Swapping residues in a minibinder against a bacterial DUF4258 domain-containing protein

Target sequence: MLNLKIEFTKHAHQKLKEREIEEEEVMQIIKQPDEALLDTETGNIILIGQRSLRSEHKLLLVLSDDMERVITIIDTSKTDIVDKRKENKRWIRIK

Starting binder, 90 residues: QDELYDFLAKYAKNPEDFKELFKYAESVGLKFIFNEDGTFEIRIDGKNKSRKEKEKILRILRALFYLFKHFFGIDFDKEFLEEALEKLEQ

Folding the sequences together gives this model.
Amino acid sequence: MLNLKIEFTKHAHQKLKEREIEEEEVMQIIKQPDEALLDTETGNIILIGQRSLRSEHKLLLVLSDDMERVITIIDTSKTDIVDKRKENKRWIRIK
Amino acid sequence: QDELYDFLAKYAKNPEDFKELFKYAESVGLKFIFNEDGTFEIRIDGKNKSRKEKEKILRILRALFYLFKHFFGIDFDKEFLEEALEKLEQ
Repeated sequence: MLNLKIEFTKHAHQKLKEREIEEEEVMQIIKQPDEALLDTETGNIILIGQRSLRSEHKLLLVLSDDMERVITIIDTSKTDIVDKRKENKRWIRIK
Repeated sequence: QDELYDFLAKYAKNPEDFKELFKYAESVGLKFIFNEDGTFEIRIDGKNKSRKEKEKILRILRALFYLFKHFFGIDFDKEFLEEALEKLEQ
């Protein structure tokens, strides 16, 4: 198993603060995501999980291809971006 | 193709989850070869690819390496990745 050292970009930190998301919540999703996808346009990895206290919301984590950095975090109650990216095959499900 | 599905079924509940990944990988020139001893290798066809296309293949290969290791415990050795990178530069 890779020794995962996860760093957050400044942008990802701002998203955590804006949406009151704990880093531990993000780390739990990284360990056990609902879905893992490859972004074929960027090579980034997309991990999807649910907000722990807002079950109608999902967290979409955008990680670098080596899984060492969280580039951004998207907190959304809408599934349209995920559905669109799967439909046009930009995001390919791995898990 | 059945060998690929059998291999993936060992690590996943539904091998259909990987069908799109392998279709995409083949479309960009990555082929998975499963050996009789239970190992596998990835072959890369970089012929007639632009520099940007080769860079995209490299990012995808690196992401696949880490995804497989993280979620399936499959560890490609370092020599394999270096060989794949050399083929992309040709």

Every structure here is computed, and every verdict on binding comes from a prediction of the interface rather than a measurement.

1. Q: Lys56, in the binder's third helix, only grazes target Thr40. What does p.Lys56His do? A: It outperforms the start in silico by a wide margin and becomes the working design. His56 hydrogen-bonds to the backbone of target Thr40 and packs against target Glu41, while binder Ile60 also reaches that threonine. A compact ring probably anchors this loop better than a flexible lysine.

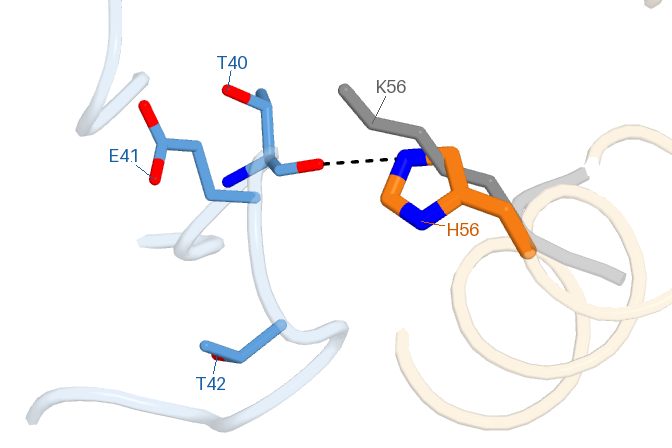
The p.Lys56His swap beside target Thr40, Glu41 and Thr42, with the old side chain gray, the new one orange and target residues blue. Dashes in these pictures mark polar contacts in a single prediction; the text counts only contacts that most of the models share.

2. Q: Tyr24, in the binder's second helix, rests on target Thr40 and Ile92. How does p.Tyr24Phe compare? A: It ranks higher and is carried forward. Phe24 keeps the same partners, though binder His56 lets go of target Glu41. The contacts do not explain the gain, but this partly greasy spot may prefer a ring without a hydroxyl.

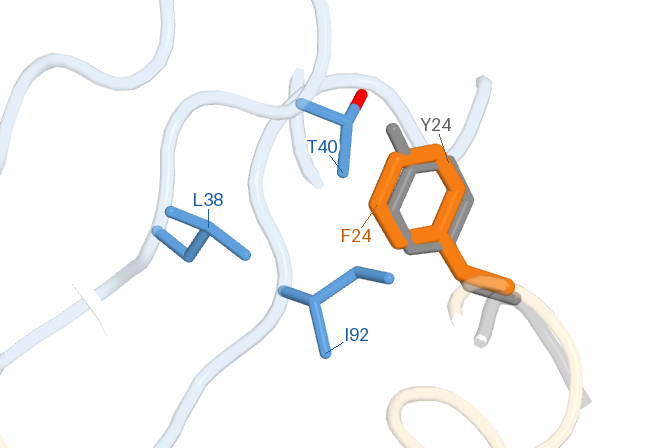
The p.Tyr24Phe swap with target Leu38, Thr40 and Ile92.

3. Q: Binder Tyr66, in helix 3, lies against target Leu2, Asp66 and Met67. What follows from p.Tyr66Asp? A: The design underperforms in silico and is set aside. The aspartate retains target Asp66 and Met67 but misses Leu2. It also brings a negative charge near target Asp65 and Asp66, which probably repel it.

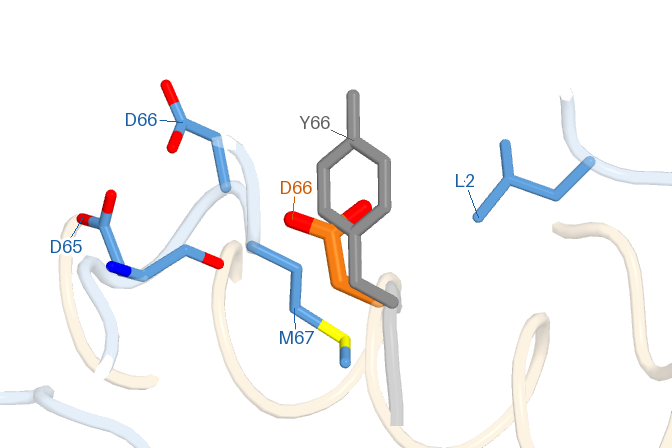
The p.Tyr66Asp swap with target Leu2, Asp65, Asp66 and Met67.

4. Q: Binder Leu21 and Phe72 both touch target Ile94, and binder Ala63 meets target Ile45 and Asp65. How does p.Leu21Val/p.Ala63Glu/p.Phe72Met fare? A: It ranks far lower, with no reliable placement on the target. Glutamate could be too large and too acidic for the alanine's spot, but any of the swaps may contribute.

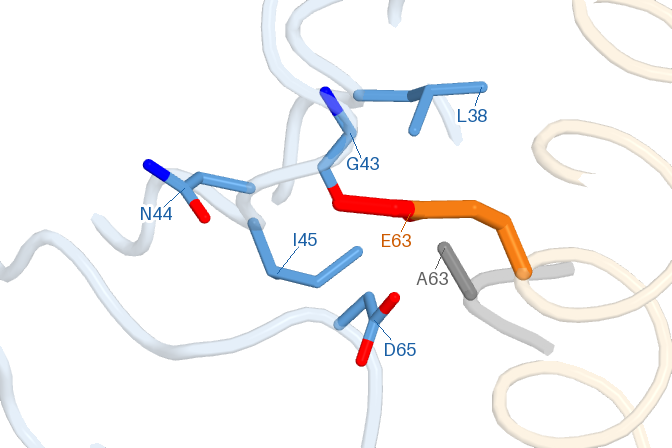
The p.Ala63Glu swap with target Leu38, Gly43, Asn44, Ile45 and Asp65.

5. Q: Lys31, on the binder's first strand, has no lasting contact with the target. Does p.Lys31Arg matter? A: The ranking is about level, so lysine stays. Arginine keeps the charge and likewise finds no steady partner.

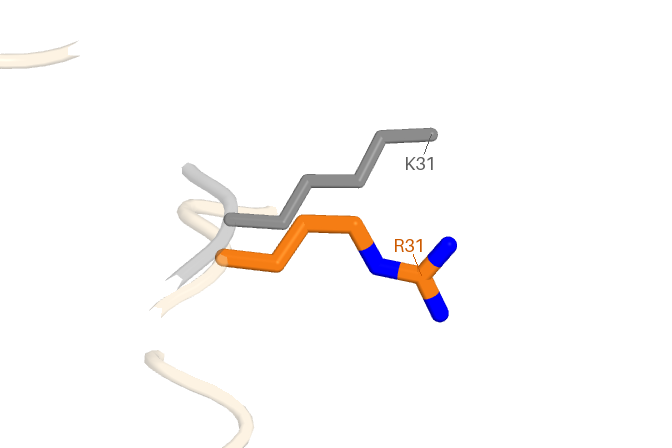
The p.Lys31Arg swap, with no target residue near enough to draw.

6. Q: Binder Phe24 covers target Thr40 and Ile92, while binder Ile60 sits on target Leu38 and Thr40. What comes of p.Phe24Thr/p.Ile60Tyr? A: It underperforms badly in silico, and its position on the target is uncertain. Threonine may leave a gap while tyrosine crowds the same patch, though their effects cannot be separated.

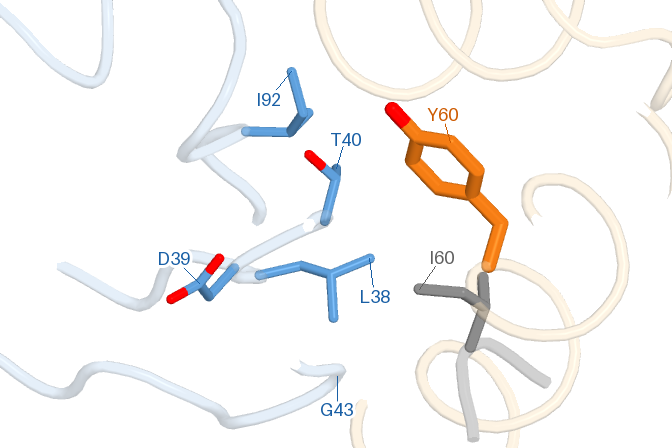
The p.Ile60Tyr swap with target Leu38, Asp39, Thr40, Gly43 and Ile92.

7. Q: Binder Tyr66 still touches target Leu2, Asp66 and Met67. What about p.Tyr66Asn? A: It roughly ties with the working design and is not adopted. Asparagine loses target Leu2 but hydrogen-bonds to the backbone of target Asp65. Since it is about the size of aspartate, the setback in design 3 probably reflects charge or that missing bond more than lost bulk.

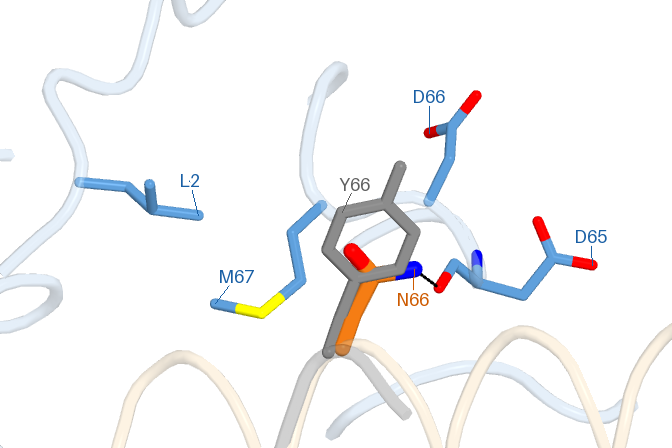
The p.Tyr66Asn swap with target Leu2, Asp65, Asp66 and Met67.

8. Q: In binder helix 3, Arg62 forms a salt bridge with target Asp65, Ala63 contacts target Ile45 and Asp65, and Leu64 contacts target Leu38. Where does p.Arg62Ile/p.Ala63Leu/p.Leu64Phe land? A: It ranks much lower, and no trustworthy complex emerges. Removing the charge pair while enlarging two neighboring side chains plausibly stops the helix from seating.

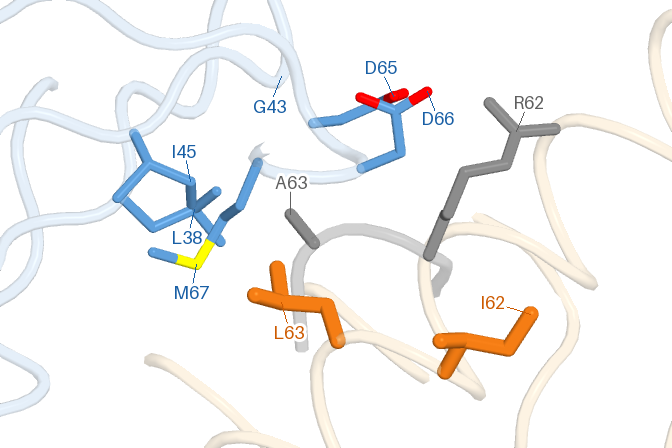
The p.Ala63Leu and p.Arg62Ile swaps with target Leu38, Gly43, Ile45, Asp65, Asp66 and Met67.

9. Q: Phe71, late in binder helix 3, nestles among target Pro33, Ala36, Leu47 and Lys95. What is the effect of p.Phe71Leu? A: The rank hardly moves, and phenylalanine remains. Leucine trades target Pro33 and Leu47 for Ile94, which binder Leu67 releases. This site appears to accept a nonaromatic hydrophobic side chain too.

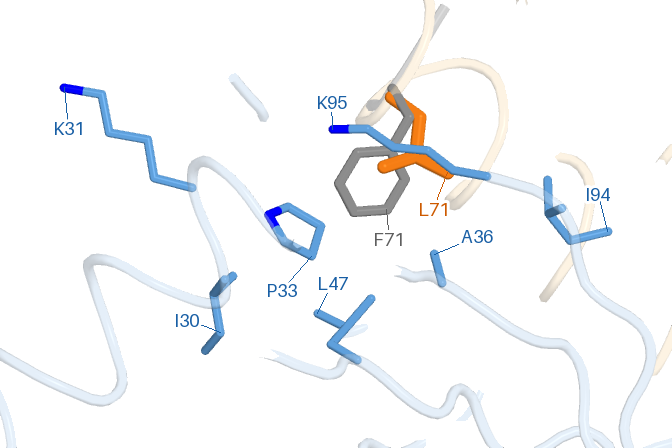
The p.Phe71Leu swap with target Ile30, Lys31, Pro33, Ala36, Leu47, Ile94 and Lys95.

10. Q: Binder Phe18 brushes target Ile94, binder Arg59 hydrogen-bonds to the backbone of target Thr42, and binder Ile60 lies on target Leu38 and Thr40. How does p.Phe18Leu/p.Arg59Trp/p.Ile60Leu perform? A: It ranks far below the working design and has no dependable docked structure. Losing the arginine's bond is one possible cause, and altered packing at the other positions is another.

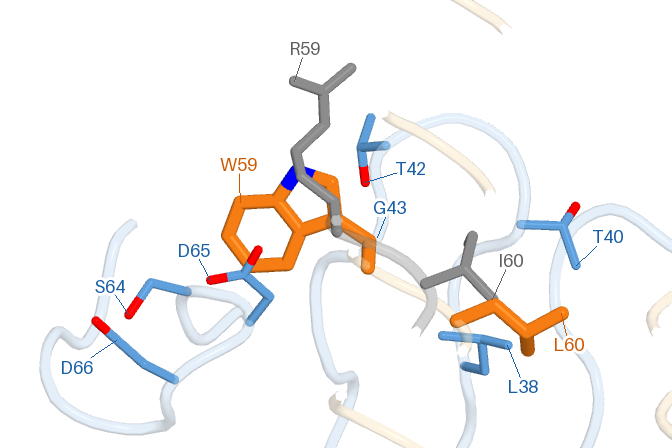
The p.Arg59Trp and p.Ile60Leu swaps, overlaid on the earlier design's pose, with target Leu38, Thr40, Thr42, Gly43, Ser64, Asp65 and Asp66.

11. Q: Binder Phe24 leans on target Thr40 and Ile92. What happens with p.Phe24His? A: It underperforms sharply in silico. Histidine touches the same residues, though elsewhere binder Asp17 loses its salt bridge to target Arg93 and binder Tyr66 leaves target Leu2. With phenylalanine ahead of both tyrosine and histidine, this position seems to favor a nonpolar ring.

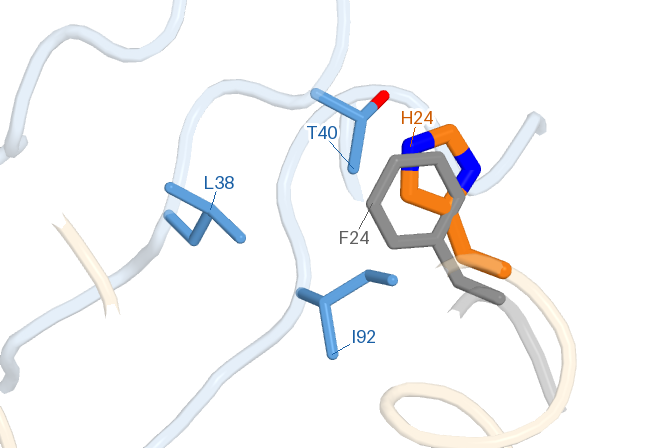
The p.Phe24His swap with target Leu38, Thr40 and Ile92.

12. Q: Binder Leu21 touches target Ile94, and binder Arg59 bonds to the backbone of target Thr42. Binder His70 meets target Leu4 and Met67 and bonds to the backbone of target Ile30. What does p.Leu21Ile/p.Arg59Met/p.His70Tyr bring? A: The design ranks far lower. Ile21 adds target Leu38 and Ile92, and Tyr70 adds target Leu2, but Met59 merely rests on target Thr42. Binder Ala63 also parts from target Ile45 and Asp65. The extra packing may not repay the lost hydrogen bond and a disturbed helix, though no swap is tested alone.

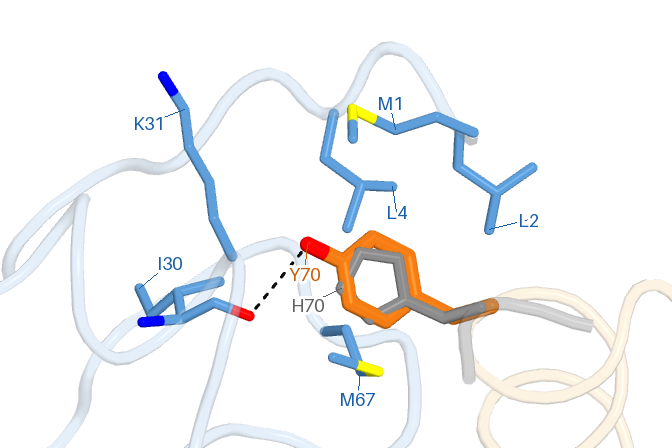
The p.His70Tyr swap with target Met1, Leu2, Leu4, Ile30, Lys31 and Met67.

13. Q: Binder Arg62 pairs with target Asp65 and touches target Asp66, while binder Tyr66 contacts target Leu2, Asp66 and Met67. How does p.Arg62Lys/p.Tyr66Leu rank? A: It ranks much lower. Lysine makes no steady contact despite its charge, and leucine misses target Leu2. Design 7 tolerates losing Leu2, so the broken salt bridge is the likelier cause, although leucine also lacks asparagine's compensating bond.

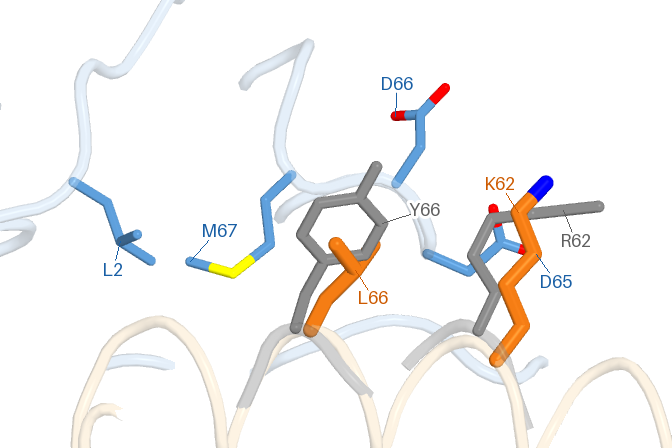
The p.Tyr66Leu and p.Arg62Lys swaps with target Leu2, Asp65, Asp66 and Met67.

14. Q: Binder Phe24 sits on target Thr40 and Ile92, binder Arg62 pairs with target Asp65, and binder Phe71 meets target Pro33, Ala36, Leu47 and Lys95. What results from p.Phe24Gln/p.Arg62Gln/p.Phe71Leu? A: It underperforms heavily in silico, without a credible binding arrangement. Leu71 is neutral by itself, so suspicion falls on the glutamines, which remove a nonpolar ring and a positive charge.

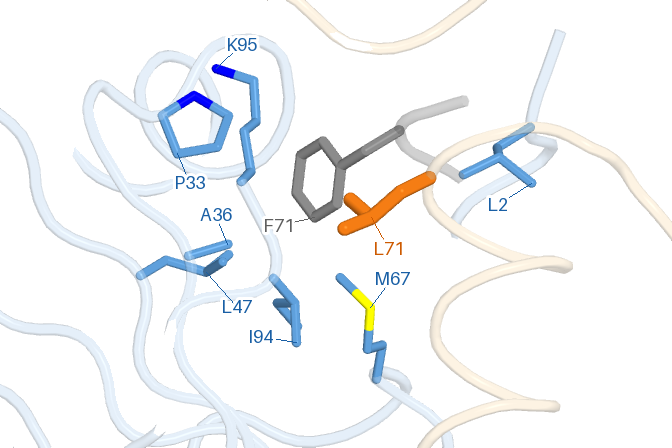
The p.Phe71Leu swap with target Leu2, Pro33, Ala36, Leu47, Met67, Ile94 and Lys95.

15. Q: Glu20, in binder helix 2, forms a salt bridge with target Lys89. Binder Tyr66 touches target Leu2, Asp66 and Met67, and binder Phe71 touches target Pro33, Ala36, Leu47 and Lys95. How does p.Glu20Ile/p.Tyr66Asn/p.Phe71Tyr fare? A: It outperforms the working design in silico and replaces it. Ile20 gives up the salt bridge but packs on target Lys89 and Ile92, and Asn66 again bonds to the backbone of target Asp65. Tyr71 keeps the old ring's contacts, adds target Met67 and hydrogen-bonds to the backbone of target Ile30. Asn66 alone is neutral, so the gain may come from the other swaps or from the combination.

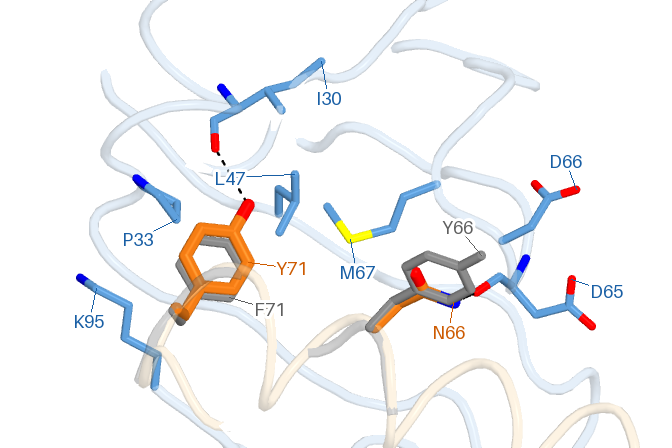
The p.Phe71Tyr and p.Tyr66Asn swaps with target Ile30, Pro33, Leu47, Asp65, Asp66, Met67 and Lys95.

16. Q: Binder Ile20 now rests against target Lys89 and Ile92. What does p.Ile20Gln change? A: The ranking is essentially unchanged, and isoleucine is retained. Glutamine only skims target Ile92, so packing here seems to matter little. That points toward Tyr71 in the previous gain, without isolating it.

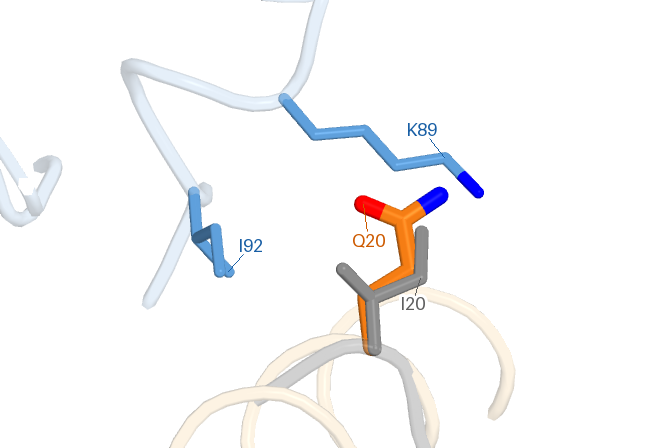
The p.Ile20Gln swap with target Lys89 and Ile92.

17. Q: Neither Ile33 on the binder's first strand nor Gly46 in a binder loop steadily contacts the target. What does p.Ile33Val/p.Gly46Val do? A: It ranks higher and becomes the working design. Neither valine has a steady target partner, so contacts do not explain the result. An effect on the binder's own fold is possible.

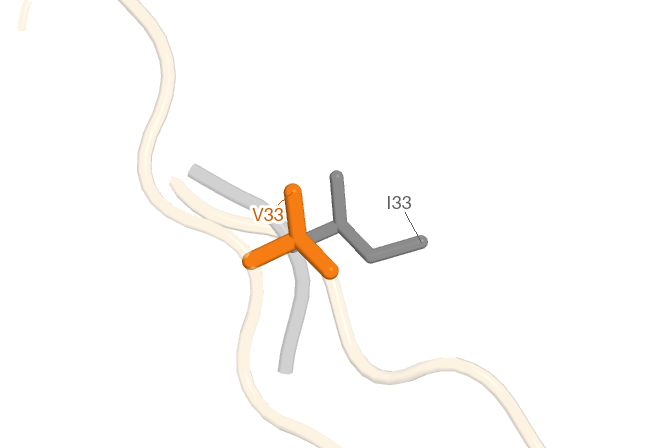
The p.Ile33Val swap, with no target residue near enough to draw.

Design 17 is the best overall. It carries p.Glu20Ile/p.Tyr24Phe/p.Ile33Val/p.Gly46Val/p.Lys56His/p.Tyr66Asn/p.Phe71Tyr, ranks far above the start and has a confidently predicted interface.

Final sequence: QDELYDFLAKYAKNPEDFKILFKFAESVGLKFVFNEDGTFEIRIDVKNKSRKEKEHILRILRALFNLFKHYFGIDFDKEFLEEALEKLEQ

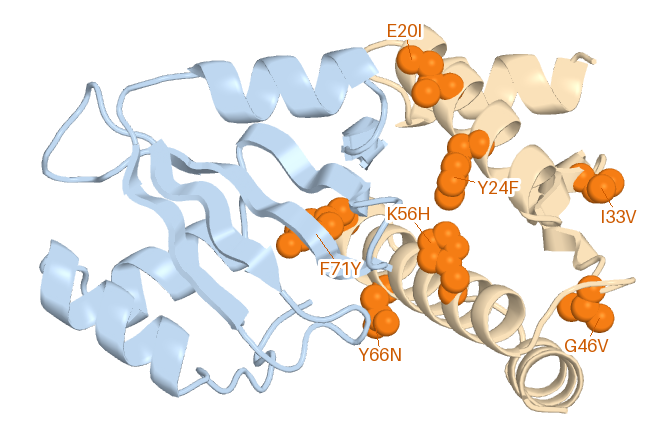
The final complex, with the target pale blue, the binder pale orange and side chains that differ from the start as orange spheres.

The predictions favor a binder that covers the target's hydrophobic strand residues Leu38, Ile45, Ile92 and Ile94. Phenylalanine is the best tested choice at binder position 24, and binder Leu21, Ile60, Ala63, Leu64, Leu67 and Phe72 supply further packing, though none of these is varied alone. Around that patch, the predictions favor hydrogen bonds to the target backbone: binder His56 to Thr40, Arg59 to Thr42, Asn66 to Asp65 and Tyr71 to Ile30. Binder Arg62 pairs with target Asp65, and binder His70 packs on target Leu4 and Met67. Binder positions 20, 31, 66 and 71 allow some variation.

The predictions disfavor a polar ring at binder position 24 and an acid at 66. Every design that replaces binder Arg59, Ile60 or Arg62, or enlarges Ala63, also ranks far lower, but always with other swaps present, so those warnings are less certain.